Side-chain substitutions in a minibinder against a putative CheW protein

The binder covered a surface of the putative CheW protein from Thermotogota where nonpolar side chains on strands and a helix lay between charged loops. Every structure and every effect on binding described here came from computation rather than measurement.

Target sequence: MEEIREFEVLVFKALNQEMAIDVEMVEIVIDKTDITPVPKARKIIEGVINLRGKIIPVISLPTLLAGSDSKENQKKIVIVKIEDVEFGLIVNEVVGVLRTNSSELETNLGKINTYGKKAKGLIKKGTRLIVYLNLEEILREITGSEVA

The starting design, of 94 residues: NEFEEILEFFDDDDEEFEEELKEFYKHFGDKFNVKQLIFILDDEDDDDDDDEDEEEEEEFLEFLKKNFGDEHKENYRRLFRKIRRRLRRRRRRQ

Backbone model:
């Protein structure tokens, strides 16, 4: 008997798509604020912000996922925390929290293998196709895993 | 503790570097996780161009000063360059 796991995701828009991350990783969603560039930082790093007295790096999903330098109407920063590392994801807008389950998740990405290991799969909810991101893999790629 | 993990990560017996990093951690350790510092400073380019974009470097140092106070700005500029060089060497050996 196959086990169906229910979970909640935060859905947001980036790269003209709906994307999602586990809501339990989300610390807060804030409006876009001024981002200070970091010299010689990787292109995936937009820069840093001061959030409640802490320095938070902000990541460009278009650059990370597609090598795009598009800055199309970015309005929100989703602050996440994974294994004691906090960073922000700058996104176009936040749609909201969606309750879903493993039966709605397509993990065979051979047909839609655009993002490789950076996606856990594709959530199919009615006519909506939502890219379910693998933030843990994204973090490992940008930190070299040896820091974490 | 976290600071000792960071020293072990670099695997470097340069006492001057370790003392500089310790001084920086003393001033900013309450304000961000030093793993995040490594994340921010790790670049993808391993060329030896160290004269890039002084304006961005000044902007970042002013951000630190404005938000967390001013402590030997030039010393931190030098430390960041040392960190980047060590991160590049480590990346090349992997």
């Amino acid at each position: 008997m196959e086990e169906i796991r229910e979970f909640e995701v935060l859905v947001f828009k980036a790269l003209n798509q709906e994307m999602a991350i586990d809501v339990e990783m989300v610390e807060i969603v804030i409006d876009k604020t001024d981002i200070t560039p970091v010299p010689k930082a990787r292109k995936i790093i937009e820069g840093v912000i001061n959030l409640r007295g802490k320095i938070i790096p902000v990541i460009s999903l278009p650059t990370l996922l597609a090598g795009s330098d598009s800055k199309e109407n970015q309005k929100k920063i989703v602050i996440v925390k994974i294994e004691d590392v906090e960073f922000g994801l700058i996104v176009n807008e936040v749609v909201g929290v969606l309750r879903t389950n493993s039966s709605e998740l397509e993990t065979n990405l051979g047909k839609i293998n655009t993002y490789g290991k950076k996606a856990k799969g594709l959530i199919k909810k009615g006519t909506r196709l939502i890219v379910y991101l693998n933030l843990e893999e994204i973090l490992r790629e940008i930190t070299g895993s040896e820091v974490a | 503790n976290e600071f000792e993990e960071i020293l072990e990560f670099f695997d470097d017996d340069d006492e001057e570097f370790e003392e500089e990093l310790k001084e920086f951690y003393k001033h900013f350790g309450d304000k961000f996780n030093v793993k995040q510092l490594i994340f921010i400073l790790d670049d993808e380019d391993d060329d030896d161009d160290d004269d890039e974009d002084e304006e961005e470097e000044e902007e970042f140092l002013e951000f630190l000063k404005k938000n967390f106070g001013d402590e030997h700005k030039e010393n931190y500029r030098r430390l960041f360059r040392k960190i980047r060089r060590r991160l590049r060497r480590r990346r090349r050996r992997q």

Initially, binder helices 3 and 4 lay against target V38, V48, I55, P57 and I142, while an acidic binder loop faced target K40 and R42. Each trial was made from, and compared with, the running best.

Trial 1. K31F+F63M ranked worse than the starting design. Binder K31, in helix 2, had made a backbone hydrogen bond with target I55, and F63, in helix 4, had rested against target T36, V48, I49, N50 and I55. The variant could not be placed reliably on the target. Losing that broad aromatic contact may have mattered, but neither substitution was tested alone.

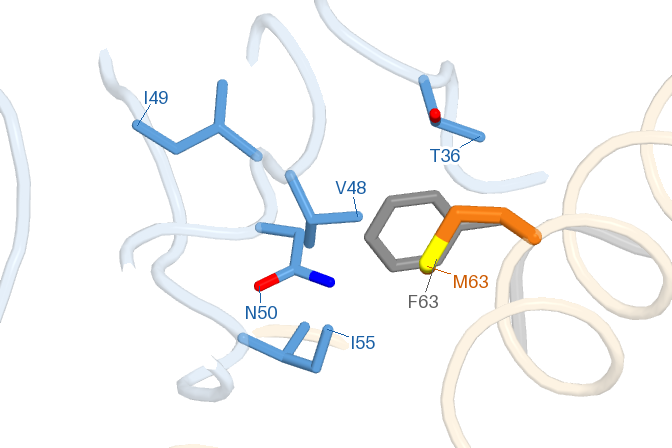
F63M is shown with target T36, V48, I49, N50 and I55, with the old side chain gray, the new one orange and target residues blue. The close-ups each come from a single predicted structure, whose polar contacts are dashed; the description keeps to bonds found in a majority of the models.

Trial 2. E52D+R90F left computed binding about the same. Binder loop residue 52 gave up a marginal contact with target K40, while the new phenylalanine in helix 5 settled against target E146, which arginine had only grazed. The added contact brought no net benefit, and the pair was dropped.

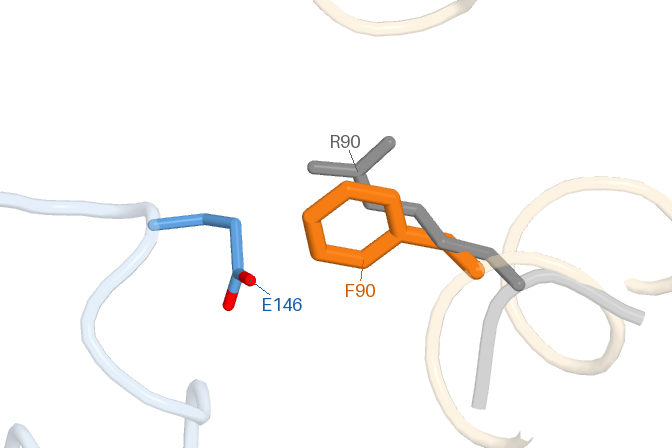
R90F is shown with target E146.

Trial 3. With F60M, computed binding went up, and the variant became the running best. In binder helix 4, phenylalanine had touched target V38, P39 and V48; methionine retained only P39. Elsewhere, binder F39 gained a backbone hydrogen bond to target R42 and contact with L139, and binder Q36 reached target V85. The flexible methionine may have let helix 3 seat better, despite some lost contacts along helix 4.

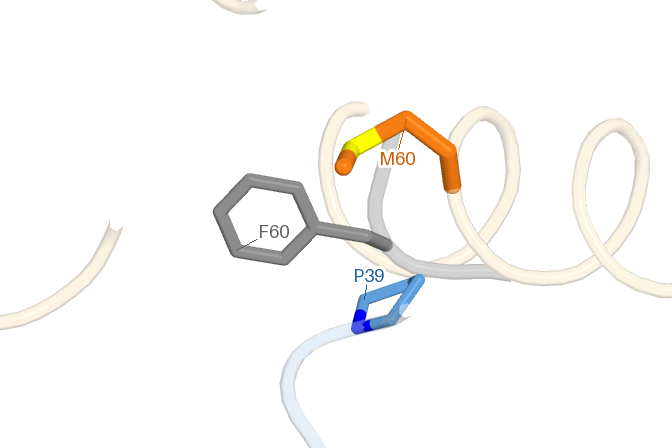
F60M is shown with target P39, with the old binder laid onto the new pose.

Trial 4. Q36E ranked far worse. This residue of binder helix 3 kept its contact with target V85 and its hydrogen bond to the backbone of E86, but now held a negative charge near E86. Binder F39 also lost its hydrogen bond to target R42, and binder D45 its salt bridge with target K40. Charge repulsion may have disturbed the fit in this particular design.

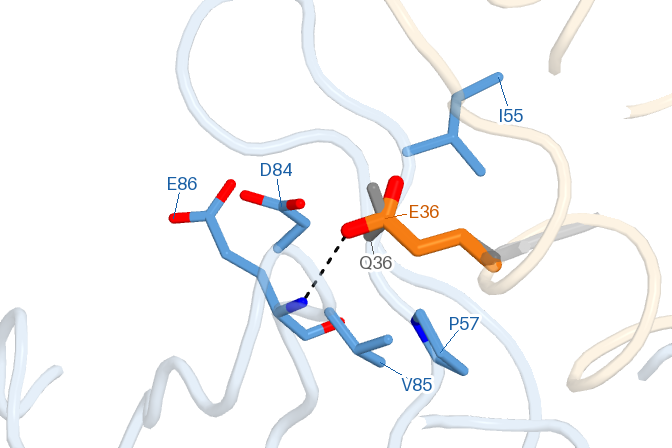
Q36E is shown with target I55, P57, D84, V85 and E86.

Trial 5. F9W was predicted to be harmful. In the running best, F9 of binder helix 1 had no persistent contact with the target. Tryptophan reached target E146, but the backbone hydrogen bond from binder F39 to target R42 disappeared. The larger ring perhaps gained a peripheral contact at the expense of the central fit.

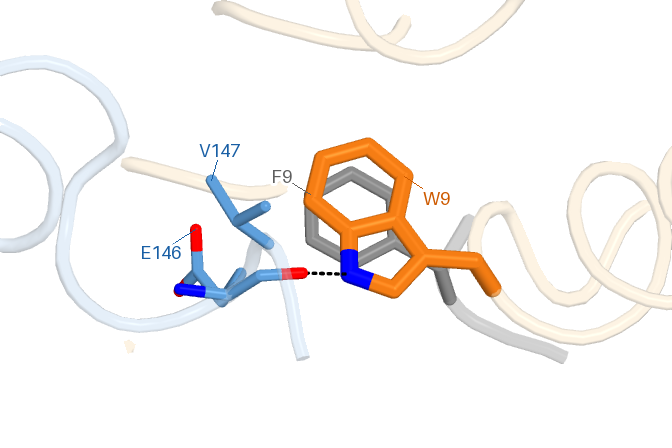
F9W is shown with target E146 and V147.

Trial 6. D43E+E44W sent computed binding sharply down. In the binder's acidic loop, D43 had brushed target K40 and R42, and E44 had lain against R42. No dependable binding arrangement emerged for the variant. A bulky, neutral ring may have suited this basic edge poorly, although its effect could not be separated from that of D43E.

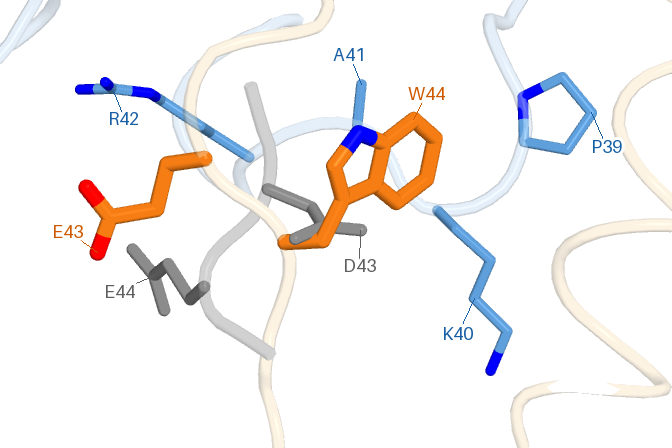
D43E+E44W is shown with target P39, K40, A41 and R42.

Trial 7. F9M+Q94I ranked far worse, and the modelled position of the binder became uncertain. Binder F9 had lacked a stable target contact, and the terminal Q94 had only skimmed target E146. These contacts did not explain so large a loss.

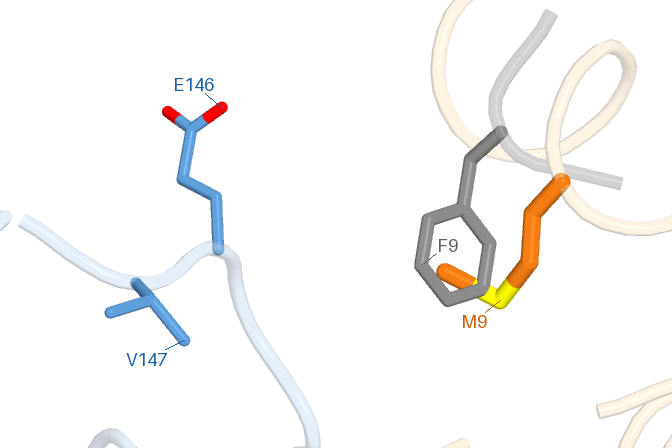
F9M is shown with target E146 and V147.

Trial 8. F39L+N67Q was predicted to be helpful and was carried forward. Binder F39, in helix 3, had spread across a largely nonpolar patch of the target: I45, P57, I59, V85, F87, L139, I142 and T143. Leucine kept P57, I142 and T143, without the backbone hydrogen bond to R42. In helix 4, N67 had pressed against target I55, whereas glutamine lightly touched T36, V48 and I55. The smaller leucine may have fitted more comfortably, but the gain belonged to the pair.

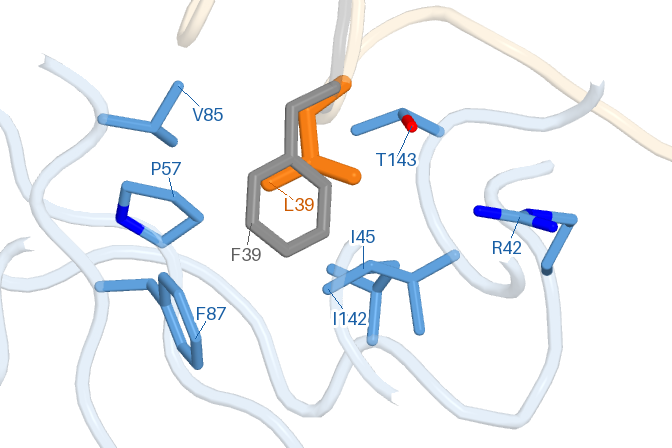
F39L is shown with target R42, I45, P57, V85, F87, I142 and T143.

Trial 9. F32M+Q36E ranked better and became the running best. In the binder loop before helix 3, methionine preserved phenylalanine's contact with target I55 and added P57. Binder E36 lost glutamine's contact with P57 and again sat near the like charge of target E86, keeping its hydrogen bond to that residue's backbone. This time, binder L39 and D42 gained backbone hydrogen bonds to target R42. Since Q36E alone had been strongly harmful in trial 4, its effect probably depended on context, supplied by M32, by the substitutions of trial 8, or by both.

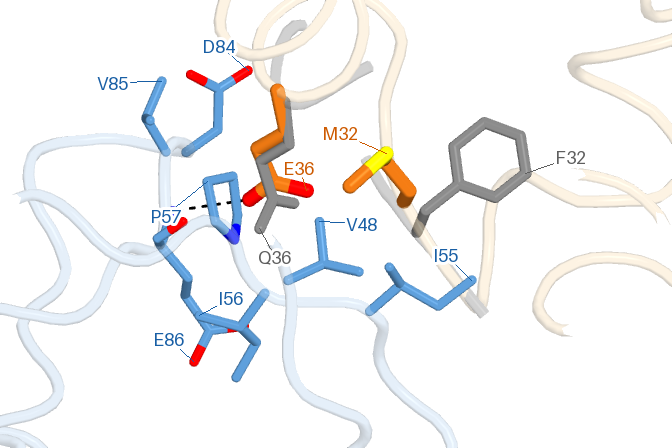
F32M+Q36E is shown with target V48, I55, I56, P57, D84, V85 and E86.

Trial 10. D43P was predicted to be harmless but no improvement, and was not kept. Aspartate in this binder loop had made glancing contacts with target K40 and R42, and proline still grazed R42. Binder D42 gained a salt bridge with R42 as D45 lost one with K40, an exchange that may have balanced out.

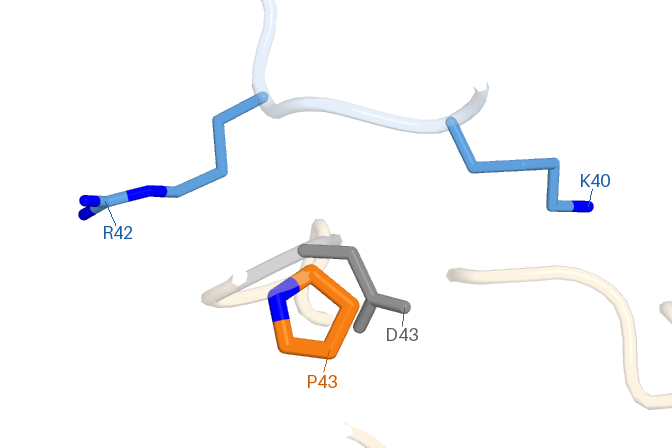
D43P is shown with target K40 and R42.

Trial 11. Computed binding went down steeply with I40M+E44W. Binder I40, in helix 3, had nestled against target V38, V48 and P57, but methionine held only V38. Loop residue 44 shifted from target R42 to K40. Binder M32 also lost target P57, K35 lost its packing against target D84, and D42 lost its backbone hydrogen bond to R42. Branched isoleucine may have filled its site better, although E44W, shared with trial 6, was also suspect.

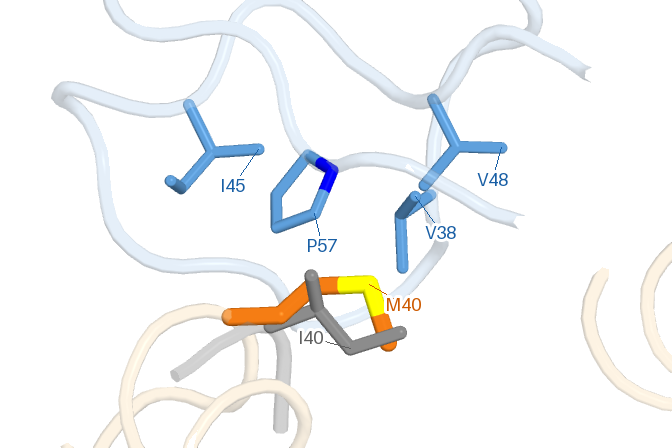
I40M is shown with target V38, I45, V48 and P57.

Trial 12. E56D ranked about level with the running best and was set aside. In binder helix 4, the shorter acid remained against target K40 and formed a salt bridge with it, while binder D45 lost its own. The lysine seemed simply to have changed partners.

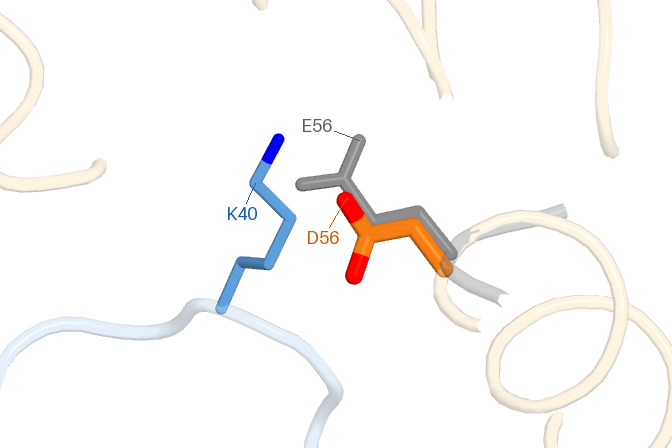
E56D is shown with target K40.

Trial 13. K35E+L39K was predicted to be very harmful. In binder helix 3, K35 had touched target V85 and formed a salt bridge with D84, while L39 had contacted target I45, P57, I142 and T143. The variant had no trustworthy placement. Either an acid facing D84 or a charge in the nonpolar patch could have been responsible.

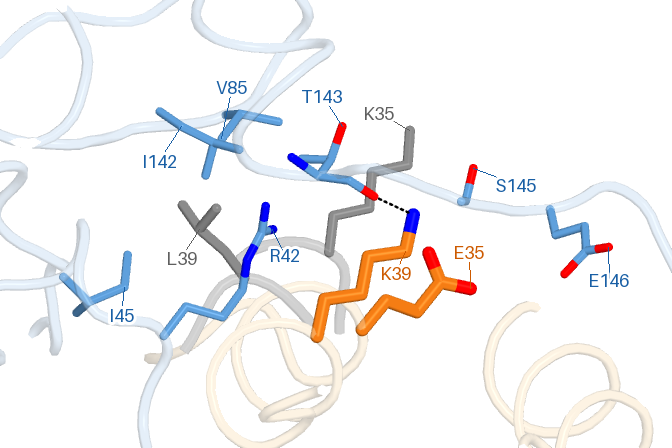
K35E+L39K is shown with target R42, I45, V85, I142, T143, S145 and E146.

Trial 14. E18A made little difference to computed binding and was not retained. Neither side chain at this position in binder helix 2 made lasting contact with the target, consistent with a site outside the interface.

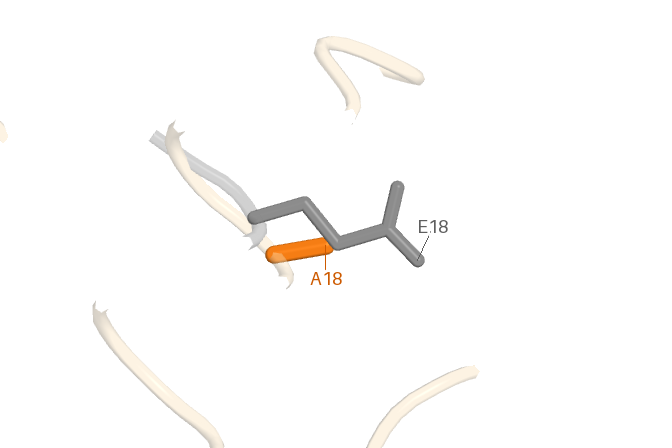
E18A is shown with no target residue close enough to be drawn.

Trial 15. E2R+F68L ranked worse. In binder helix 1, arginine replaced a like-charge approach to target D84 with a salt bridge. In helix 4, however, leucine scarcely reached target I55, against which F68 had rested, and binder M32 lost target P57. The looser nonpolar packing may have outweighed the new charge pair, though neither substitution was isolated.

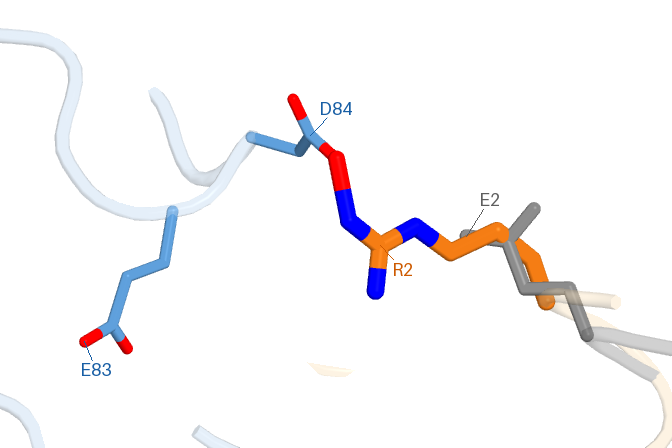
E2R is shown with target E83 and D84.

Trial 16. With E44N, computed binding held roughly steady, and the running best stood. Asparagine in the binder loop lay against target R42 as glutamate had, suggesting that a negative charge was unnecessary there.

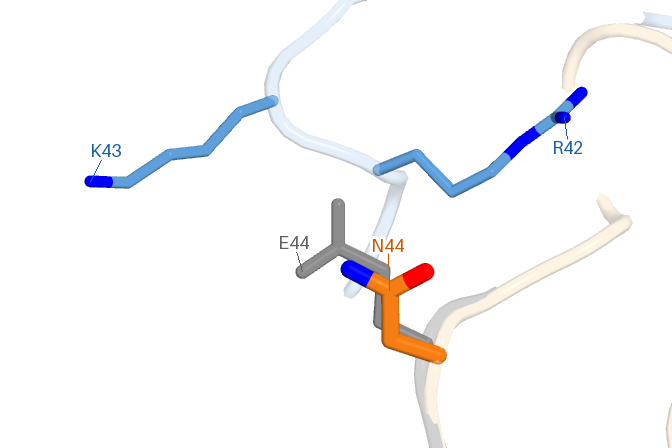
E44N is shown with target R42 and K43.

The overall best was the design from trial 9, carrying F32M+Q36E+F39L+F60M+N67Q. It ranked far better than the start, and its interface was predicted with confidence.

Final sequence: NEFEEILEFFDDDDEEFEEELKEFYKHFGDKMNVKELILILDDEDDDDDDDEDEEEEEEMLEFLKKQFGDEHKENYRRLFRKIRRRLRRRRRRQ

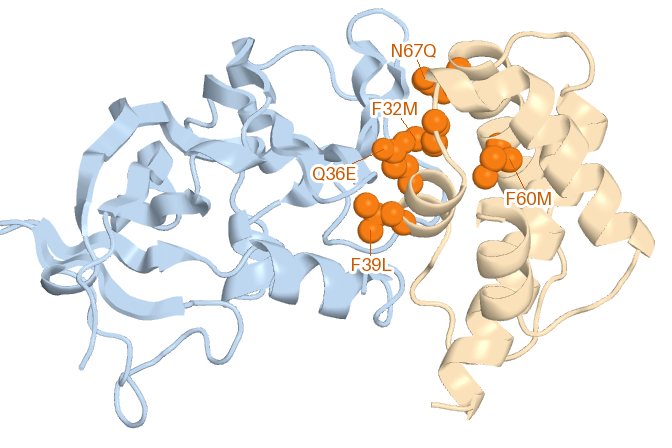
The final complex is shown with the target pale blue, the binder pale orange and side chains that differ from the start as orange spheres.

The predictions favored a nonpolar center built from moderately sized binder side chains: L39 against target I45, P57, I142 and T143; I40 against V38, V48 and P57; M32 across I55 and P57; and M60 against P39. They also favored retaining binder F63 over target T36, V38, P39 and V48, and F68 against I55. Of these positions, only 60 was tested alone.

Around that center, the favored design paired binder K35 with target D84 and offered acidic or polar loop residues to target K40 and R42. Binder residues 31, 33, 36, 39 and 42 made hydrogen bonds involving the backbone. The predictions argued against tryptophan at binder position 9 and, less certainly because they came in pairs, against tryptophan at 44, an acid at 35 or a charge at 39. An acid at 36, beside target E86, was favored only in company with other substitutions, and extra peripheral contacts or salt bridges did not reliably raise computed binding.